# Designing a minibinder against a bacterial nucleotidyltransferase domain protein

The target was a bacterial polymerase beta nucleotidyltransferase domain-containing protein.

Target sequence: MKNIEDLKRFLISTFPEEEIILFGSRARGDASQHSDIDVAIRGKEKLKRALAEARFVIEESRLPYKVDLVDLSQAPYLETVIEKEGVVWH

Starting binder: MSLIEKLKRLLKKIRSSNVKSKAAKRARYEELRRQLRNLHKQMLAKKSNGGISESEYDELIDYFDLVVEELKRFISDDDESQ

Structure prediction before any mutation:
């Protein structure tokens, strides 16, 4: 996994029944080359194991970006951000 | 030593690391990642042998998630303390 497109494919394969939404500077279009990748996953309460494994795989992957995966059900305050700037990946 | 105790020790090691140069920080980060990878392999082996209860697995996952988060903070260029 070497770029954002690889990350997107990985997340879709890992969360096939969940919504996957890019947010933050990369969604707004004001990201620098080194900006974090902020991704929200909207799904069921039992995402904890899947999210932990996904974060581990991403950390092991040599992807040159810091990725923040957020369980949107545990971060309802982000719904306004997602509404304004979210880019649907899945 | 149990896998949980190994993970707790790794977490403490990351949190207490004080490395001044970027090169030394990168090297320390790679060492810590290797240790995390080894512990993850141990968890998978124990799971495949049926040696982990559901509650033990959830506890292990919590600590793996904490360690990954602390590694991200450790290698973060600047905390962005701005």
């Amino acid at each position: 996994m070497k770029n954002i497109e690889d990350l997107k494919r990985f997340l879709i394969s890992t969360f096939p029944e969940e919504e996957i939404i890019l947010f933050g500077s990369r969604a707004r279009g004001d990201a620098s080359q080194h900006s974090d990748i902020d991704v929200a996953i909207r799904g069921k309460e039992k995402l904890k194991r899947a999210l932990a494994e996904a974060r581990f795989v991403i950390e092991e992957s040599r992807l040159p970006y810091k990725v923040d995966l957020v369980d949107l059900s545990q971060a309802p305050y982000l719904e306004t951000v997602i509404e304004k700037e979210g880019v649907v990946w899945h | 030593m149990s896998l949980i105790e190994k993970l707790k020790r790794l977490l403490k090691k990351i949190r207490s690391s004080n490395v001044k140069s970027k090169a030394a920080k990168r090297a320390r980060y790679e060492e810590l990642r290797r240790q995390l990878r080894n512990l993850h392999k141990q968890m998978l082996a124990k799971k495949s042998n049926g040696g982990i209860s559901e509650s033990e697995y959830d506890e292990l996952i919590d600590y793996f998630d904490l360690v990954v988060e602390e590694l991200k903070r450790f290698i973060s260029d600047d905390d962005e303390s701005q």

All structures and binding changes described here were predicted by computation, not observed in experiments.

## Round 1: H40G/D65A/L71V

The swaps H40G/D65A/L71V were expected to reduce affinity. In binder helix 2, H40 had hydrogen-bonded to target E53 and rested against target F56. In helix 3, D65 had contacted target A52 and formed a salt bridge with target R55, while L71 grazed target E59. With all three side chains shortened, the binder could not be placed reliably, and no single swap could be blamed.

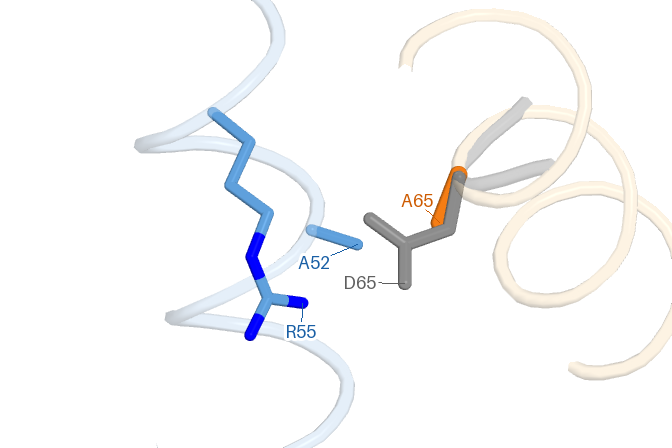
D65A is overlaid on the earlier pose, with the old side chain gray, the new one orange and target A52 and R55 blue. These views use one predicted model apiece and draw its polar contacts as dashes; the discussion ignores those that don't recur across predictions.

## Round 2: D65S

D65S alone gave a predicted loss against the starting design. Serine is polar but short and uncharged, so it could not reproduce the salt bridge to target R55. No dependable pose emerged, suggesting that this charge pair mattered.

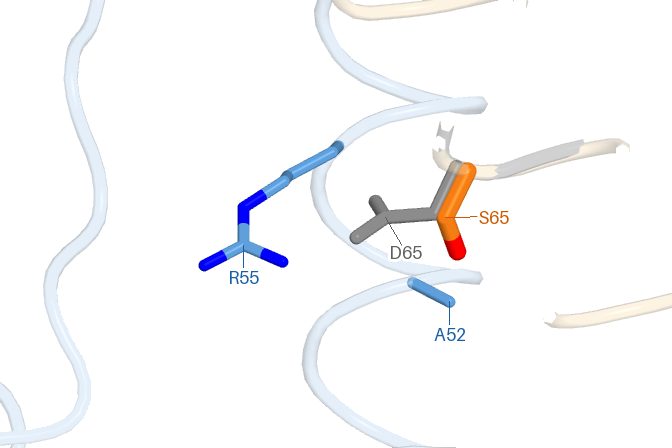
D65S is overlaid on the earlier pose beside target A52 and R55.

## Round 3: L36F/R37I/I61L

Predicted affinity was lower with L36F/R37I/I61L. In binder helix 2, L36 had lain against target F56 and R37 had paired with target E60; I61 in helix 3 had touched target A52. The variant's placement was uncertain. Either the missing charge or the reshaped hydrophobic side chains could have been responsible.

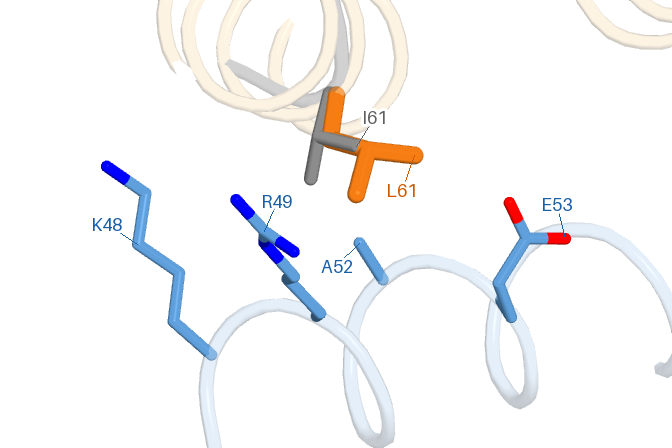
I61L is overlaid on the earlier pose near target K48, R49, A52 and E53.

## Round 4: D58W

D58W was predicted to destabilize the complex. Binder D58, in helix 3, had formed a salt bridge with target R49. Tryptophan can stack against arginine, but no convincing arrangement was found, so a bulky neutral ring was probably a poor substitute for the carboxylate.

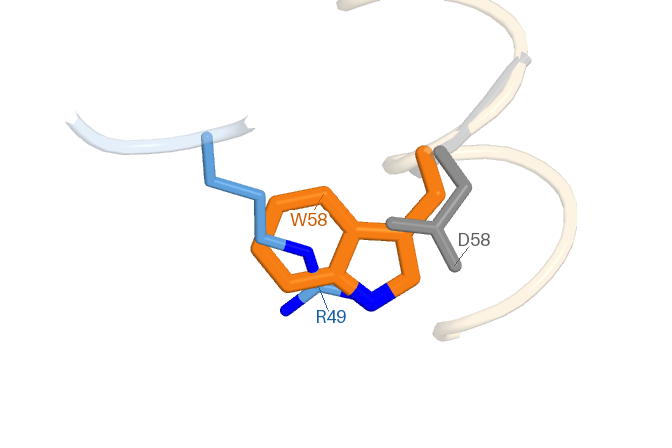
D58W is overlaid on the earlier pose beside target R49.

## Round 5: D62N

The D62N variant was predicted to bind more weakly. Binder D62, in helix 3, had paired with target K48, and the variant had no well-defined pose. Asparagine keeps nearly the shape of aspartate, which pointed to the negative charge as the useful feature.

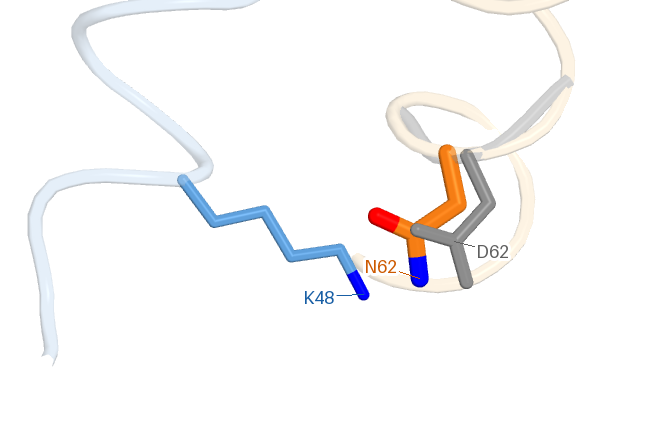
D62N is overlaid on the earlier pose beside target K48.

## Round 6: M1P

M1P brought a large predicted gain, and this variant replaced the start as the best design so far. Neither residue, in the binder's N-terminal loop, made steady contact with the target. Elsewhere, binder H40 gained packing against target E53 and binder I61 against target R49, although binder K47 also approached the like-charged R49. The contacts did not explain how proline caused these shifts.

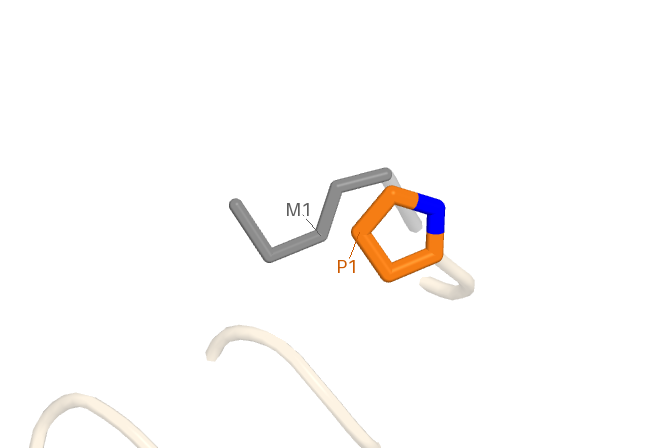
M1P is shown with no target residue close enough to draw.

## Round 7: R33I/D58E/F64I

Added to the M1P design, R33I/D58E/F64I was expected to reduce affinity sharply. Binder R33, in helix 2, had held target E60 through a salt bridge and a hydrogen bond to its backbone. In helix 3, D58 had paired with target R49, and F64 had leaned on target F56. The swaps removed a charge, lengthened an acid and deleted an aromatic ring. No reliable pose remained, and their effects could not be separated.

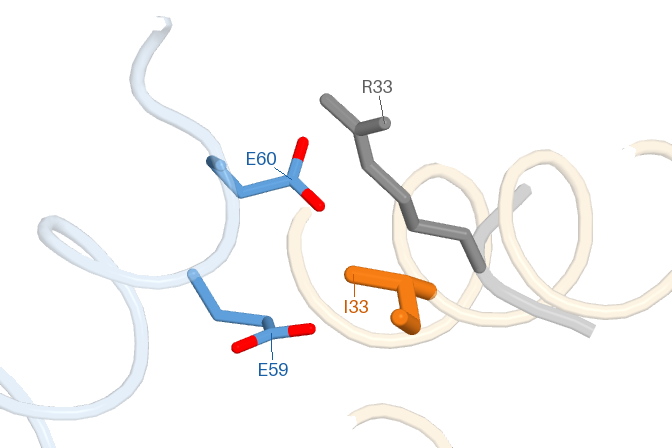
R33I is overlaid on the earlier pose near target E59 and E60.

## Round 8: L71I

A large predicted loss followed L71I. Binder L71, in helix 3, had only brushed target E59, yet the variant could not be positioned with certainty. That contact explained little. Isoleucine branches nearer the backbone and may have disturbed the helix or its packing within the binder.

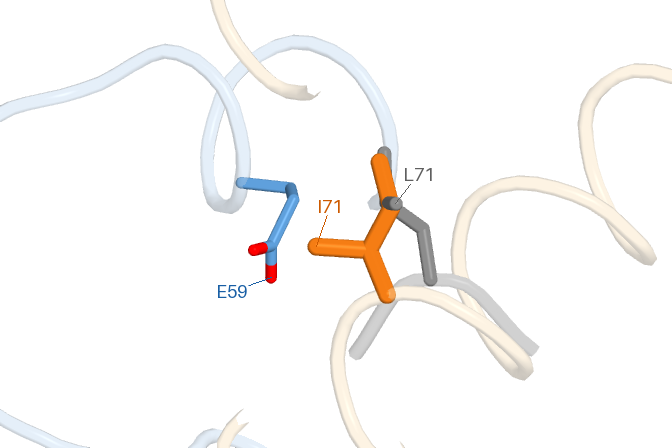
L71I is shown beside target E59.

## Round 9: Y57F/K72R/S76A

Predicted affinity was much lower with Y57F/K72R/S76A, all in helix 3. Binder F57 preserved the packing against target R49, while A76 lost a faint contact with target K66. Binder R72 retained lysine's links to target V67 and D68 and reached target E59, but brought its positive charge near K66.

Elsewhere, binder R33 lost its hydrogen bond to the target E60 backbone, and binder E69 lost both its salt bridge with target R55 and its proximity to target D68. Repulsion and the lost bonds may each have contributed.

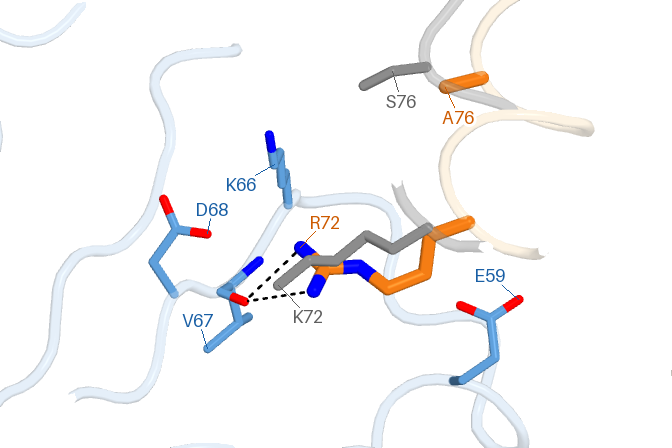
K72R/S76A is shown with target E59, K66, V67 and D68.

## Round 10: D62Y/V68K/S76F

D62Y/V68K/S76F was predicted to destabilize the complex greatly. Along binder helix 3, D62 had paired with target K48, V68 had nestled among target R55, F56 and E59, and S76 had skimmed target K66. The variant's binding mode was unresolved. Losing the acid echoed round 5, and a long, charged lysine may have fitted poorly in valine's place.

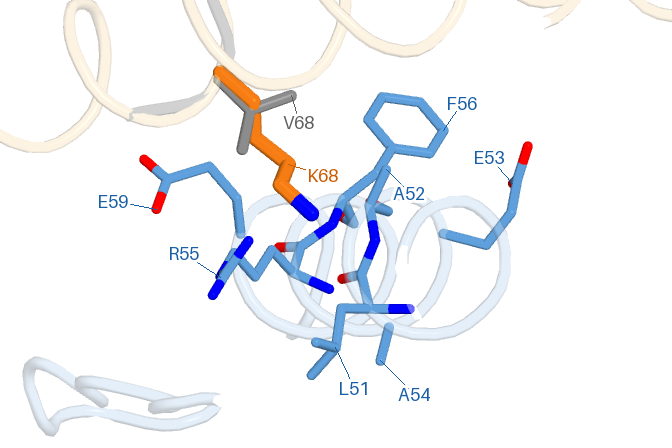
V68K is overlaid on the earlier pose among target residues including R55, F56 and E59.

## Round 11: E69M

E69M was expected to enhance affinity and was carried forward with M1P. Binder E69, in helix 3, had formed a salt bridge with target R55 but also sat near the negative target D68. Methionine kept the packing against R55 without either charge interaction. Relief from repulsion plausibly outweighed the lost bridge.

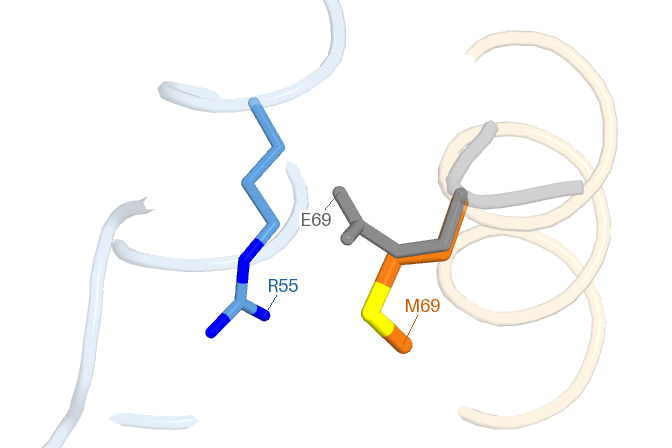
E69M is shown beside target R55.

## Round 12: E56Q

E56Q left predicted affinity about the same and was not kept. Neither side chain at this helix 3 position steadily touched the target, so its charge probably mattered little.

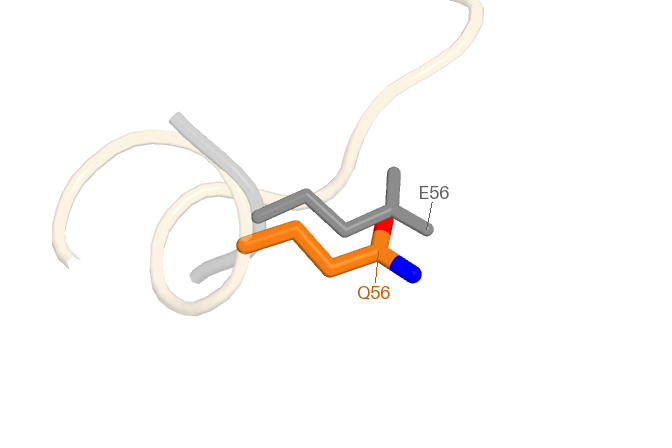
E56Q is shown with no target residue within drawing range.

## Round 13: Y29R/K72Y/D79Q

Y29R/K72Y/D79Q made little predicted difference, so the M1P/E69M design stood. In binder helix 2, R29 replaced a hydrogen bond to target E59 with a salt bridge. In helix 3, Y72 lay against target K66 but gave up the hydrogen bond to the target V67 backbone, and position 79 stayed out of contact. Binder R33 switched its salt bridge from target E60 to E59, which binder V68 and L71 now also pressed against. Gains and losses may have cancelled.

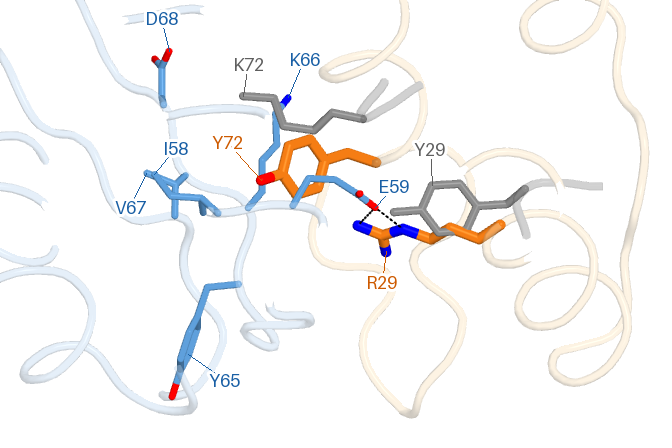
Y29R/K72Y is shown with target residues including E59, K66, V67 and D68.

## Round 14: E70G/R73D/I75K

The E70G/R73D/I75K variant was predicted to bind more tightly and became the best design so far. These helix 3 positions were peripheral: binder position 70 made no steady contact, D73 newly grazed target K66, and K75 brushed target E59 as isoleucine had. Binder F64 also gained contact with target A52. Both new charges faced opposite ones, which may have helped, but no swap was tested alone.

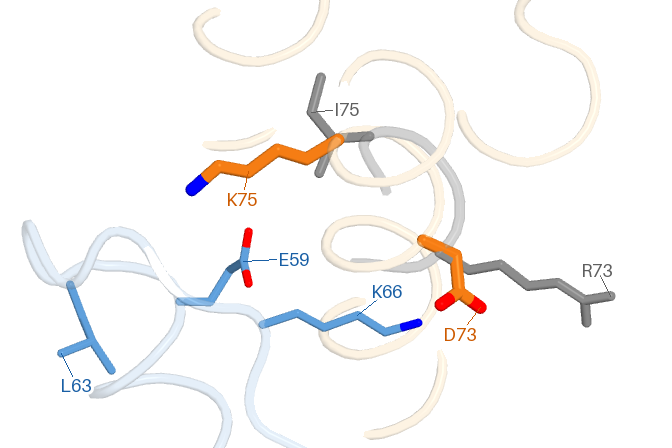
R73D/I75K is shown with target E59, L63 and K66.

## Round 15: R33Y/D73N/K75A

R33Y/D73N/K75A produced a large predicted loss. Binder Y33 lay against target F56 and E60 but lacked arginine's salt bridge to E60. Binder N73 and A75 lost the light contacts with target K66 and E59. The ring's packing apparently could not compensate for removing these charges together.

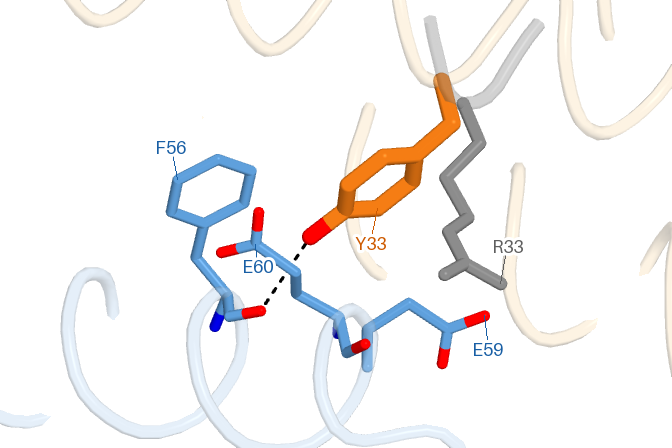
R33Y is shown with target F56, E59 and E60.

## Round 16: K47R

Predicted affinity was essentially unchanged by K47R, which was not kept. This helix 2 position remained positive and close to target R49, so any repulsion presumably persisted. Binder R33 regained its hydrogen bond to the target E60 backbone without evident benefit.

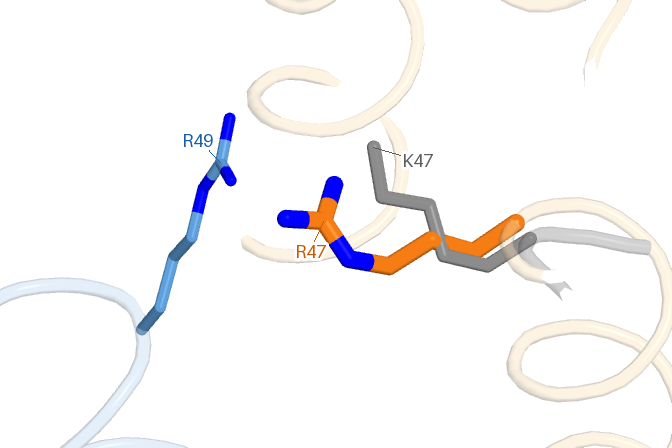
K47R is shown beside target R49.

## What this target wants from a binder

The best design overall came from round 14 and carried M1P/E69M/E70G/R73D/I75K. It was predicted to bind much more tightly than the start, with a confidently modelled interface.

Final binder: PSLIEKLKRLLKKIRSSNVKSKAAKRARYEELRRQLRNLHKQMLAKKSNGGISESEYDELIDYFDLVVMGLKDFKSDDDESQ

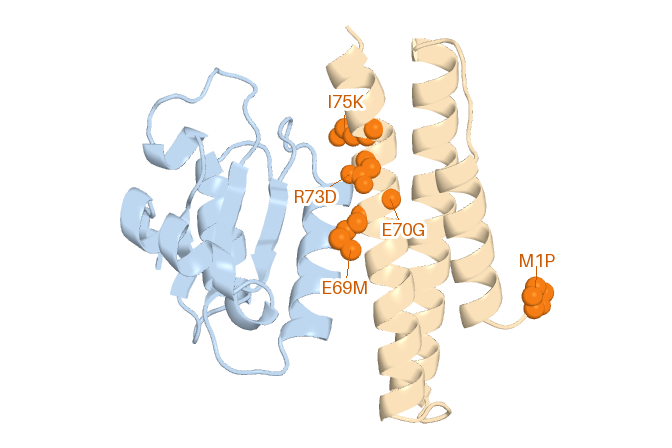
The final complex is shown with the target pale blue, the binder pale orange and side chains that differ from the start as orange spheres.

The predictions favored matched charges around a hydrophobic center. Binder L36, H40, F64 and V68 surrounded target F56 with nonpolar or ring-shaped side chains, while binder Y57 and I61 lay along target R49. Acids on helix 3 met the target's basic residues: E54 and D58 with R49, D62 with K48, and D65 with R55. On helix 2, R33 and R37 supplied positive charge to target E60, and Y29 hydrogen-bonded to target E59. Binder K72 reached target V67 and D68, although tyrosine was tolerated there alongside other swaps.

At the binder's edges, the predictions favored neutral methionine at 69, near target D68, and G70, D73 and K75 as a group. They also favored proline at position 1, for unclear reasons. They disfavored neutralizing binder D58, D62 or D65, combinations that removed R33 or R37, and variants with a β-branched residue in place of L71.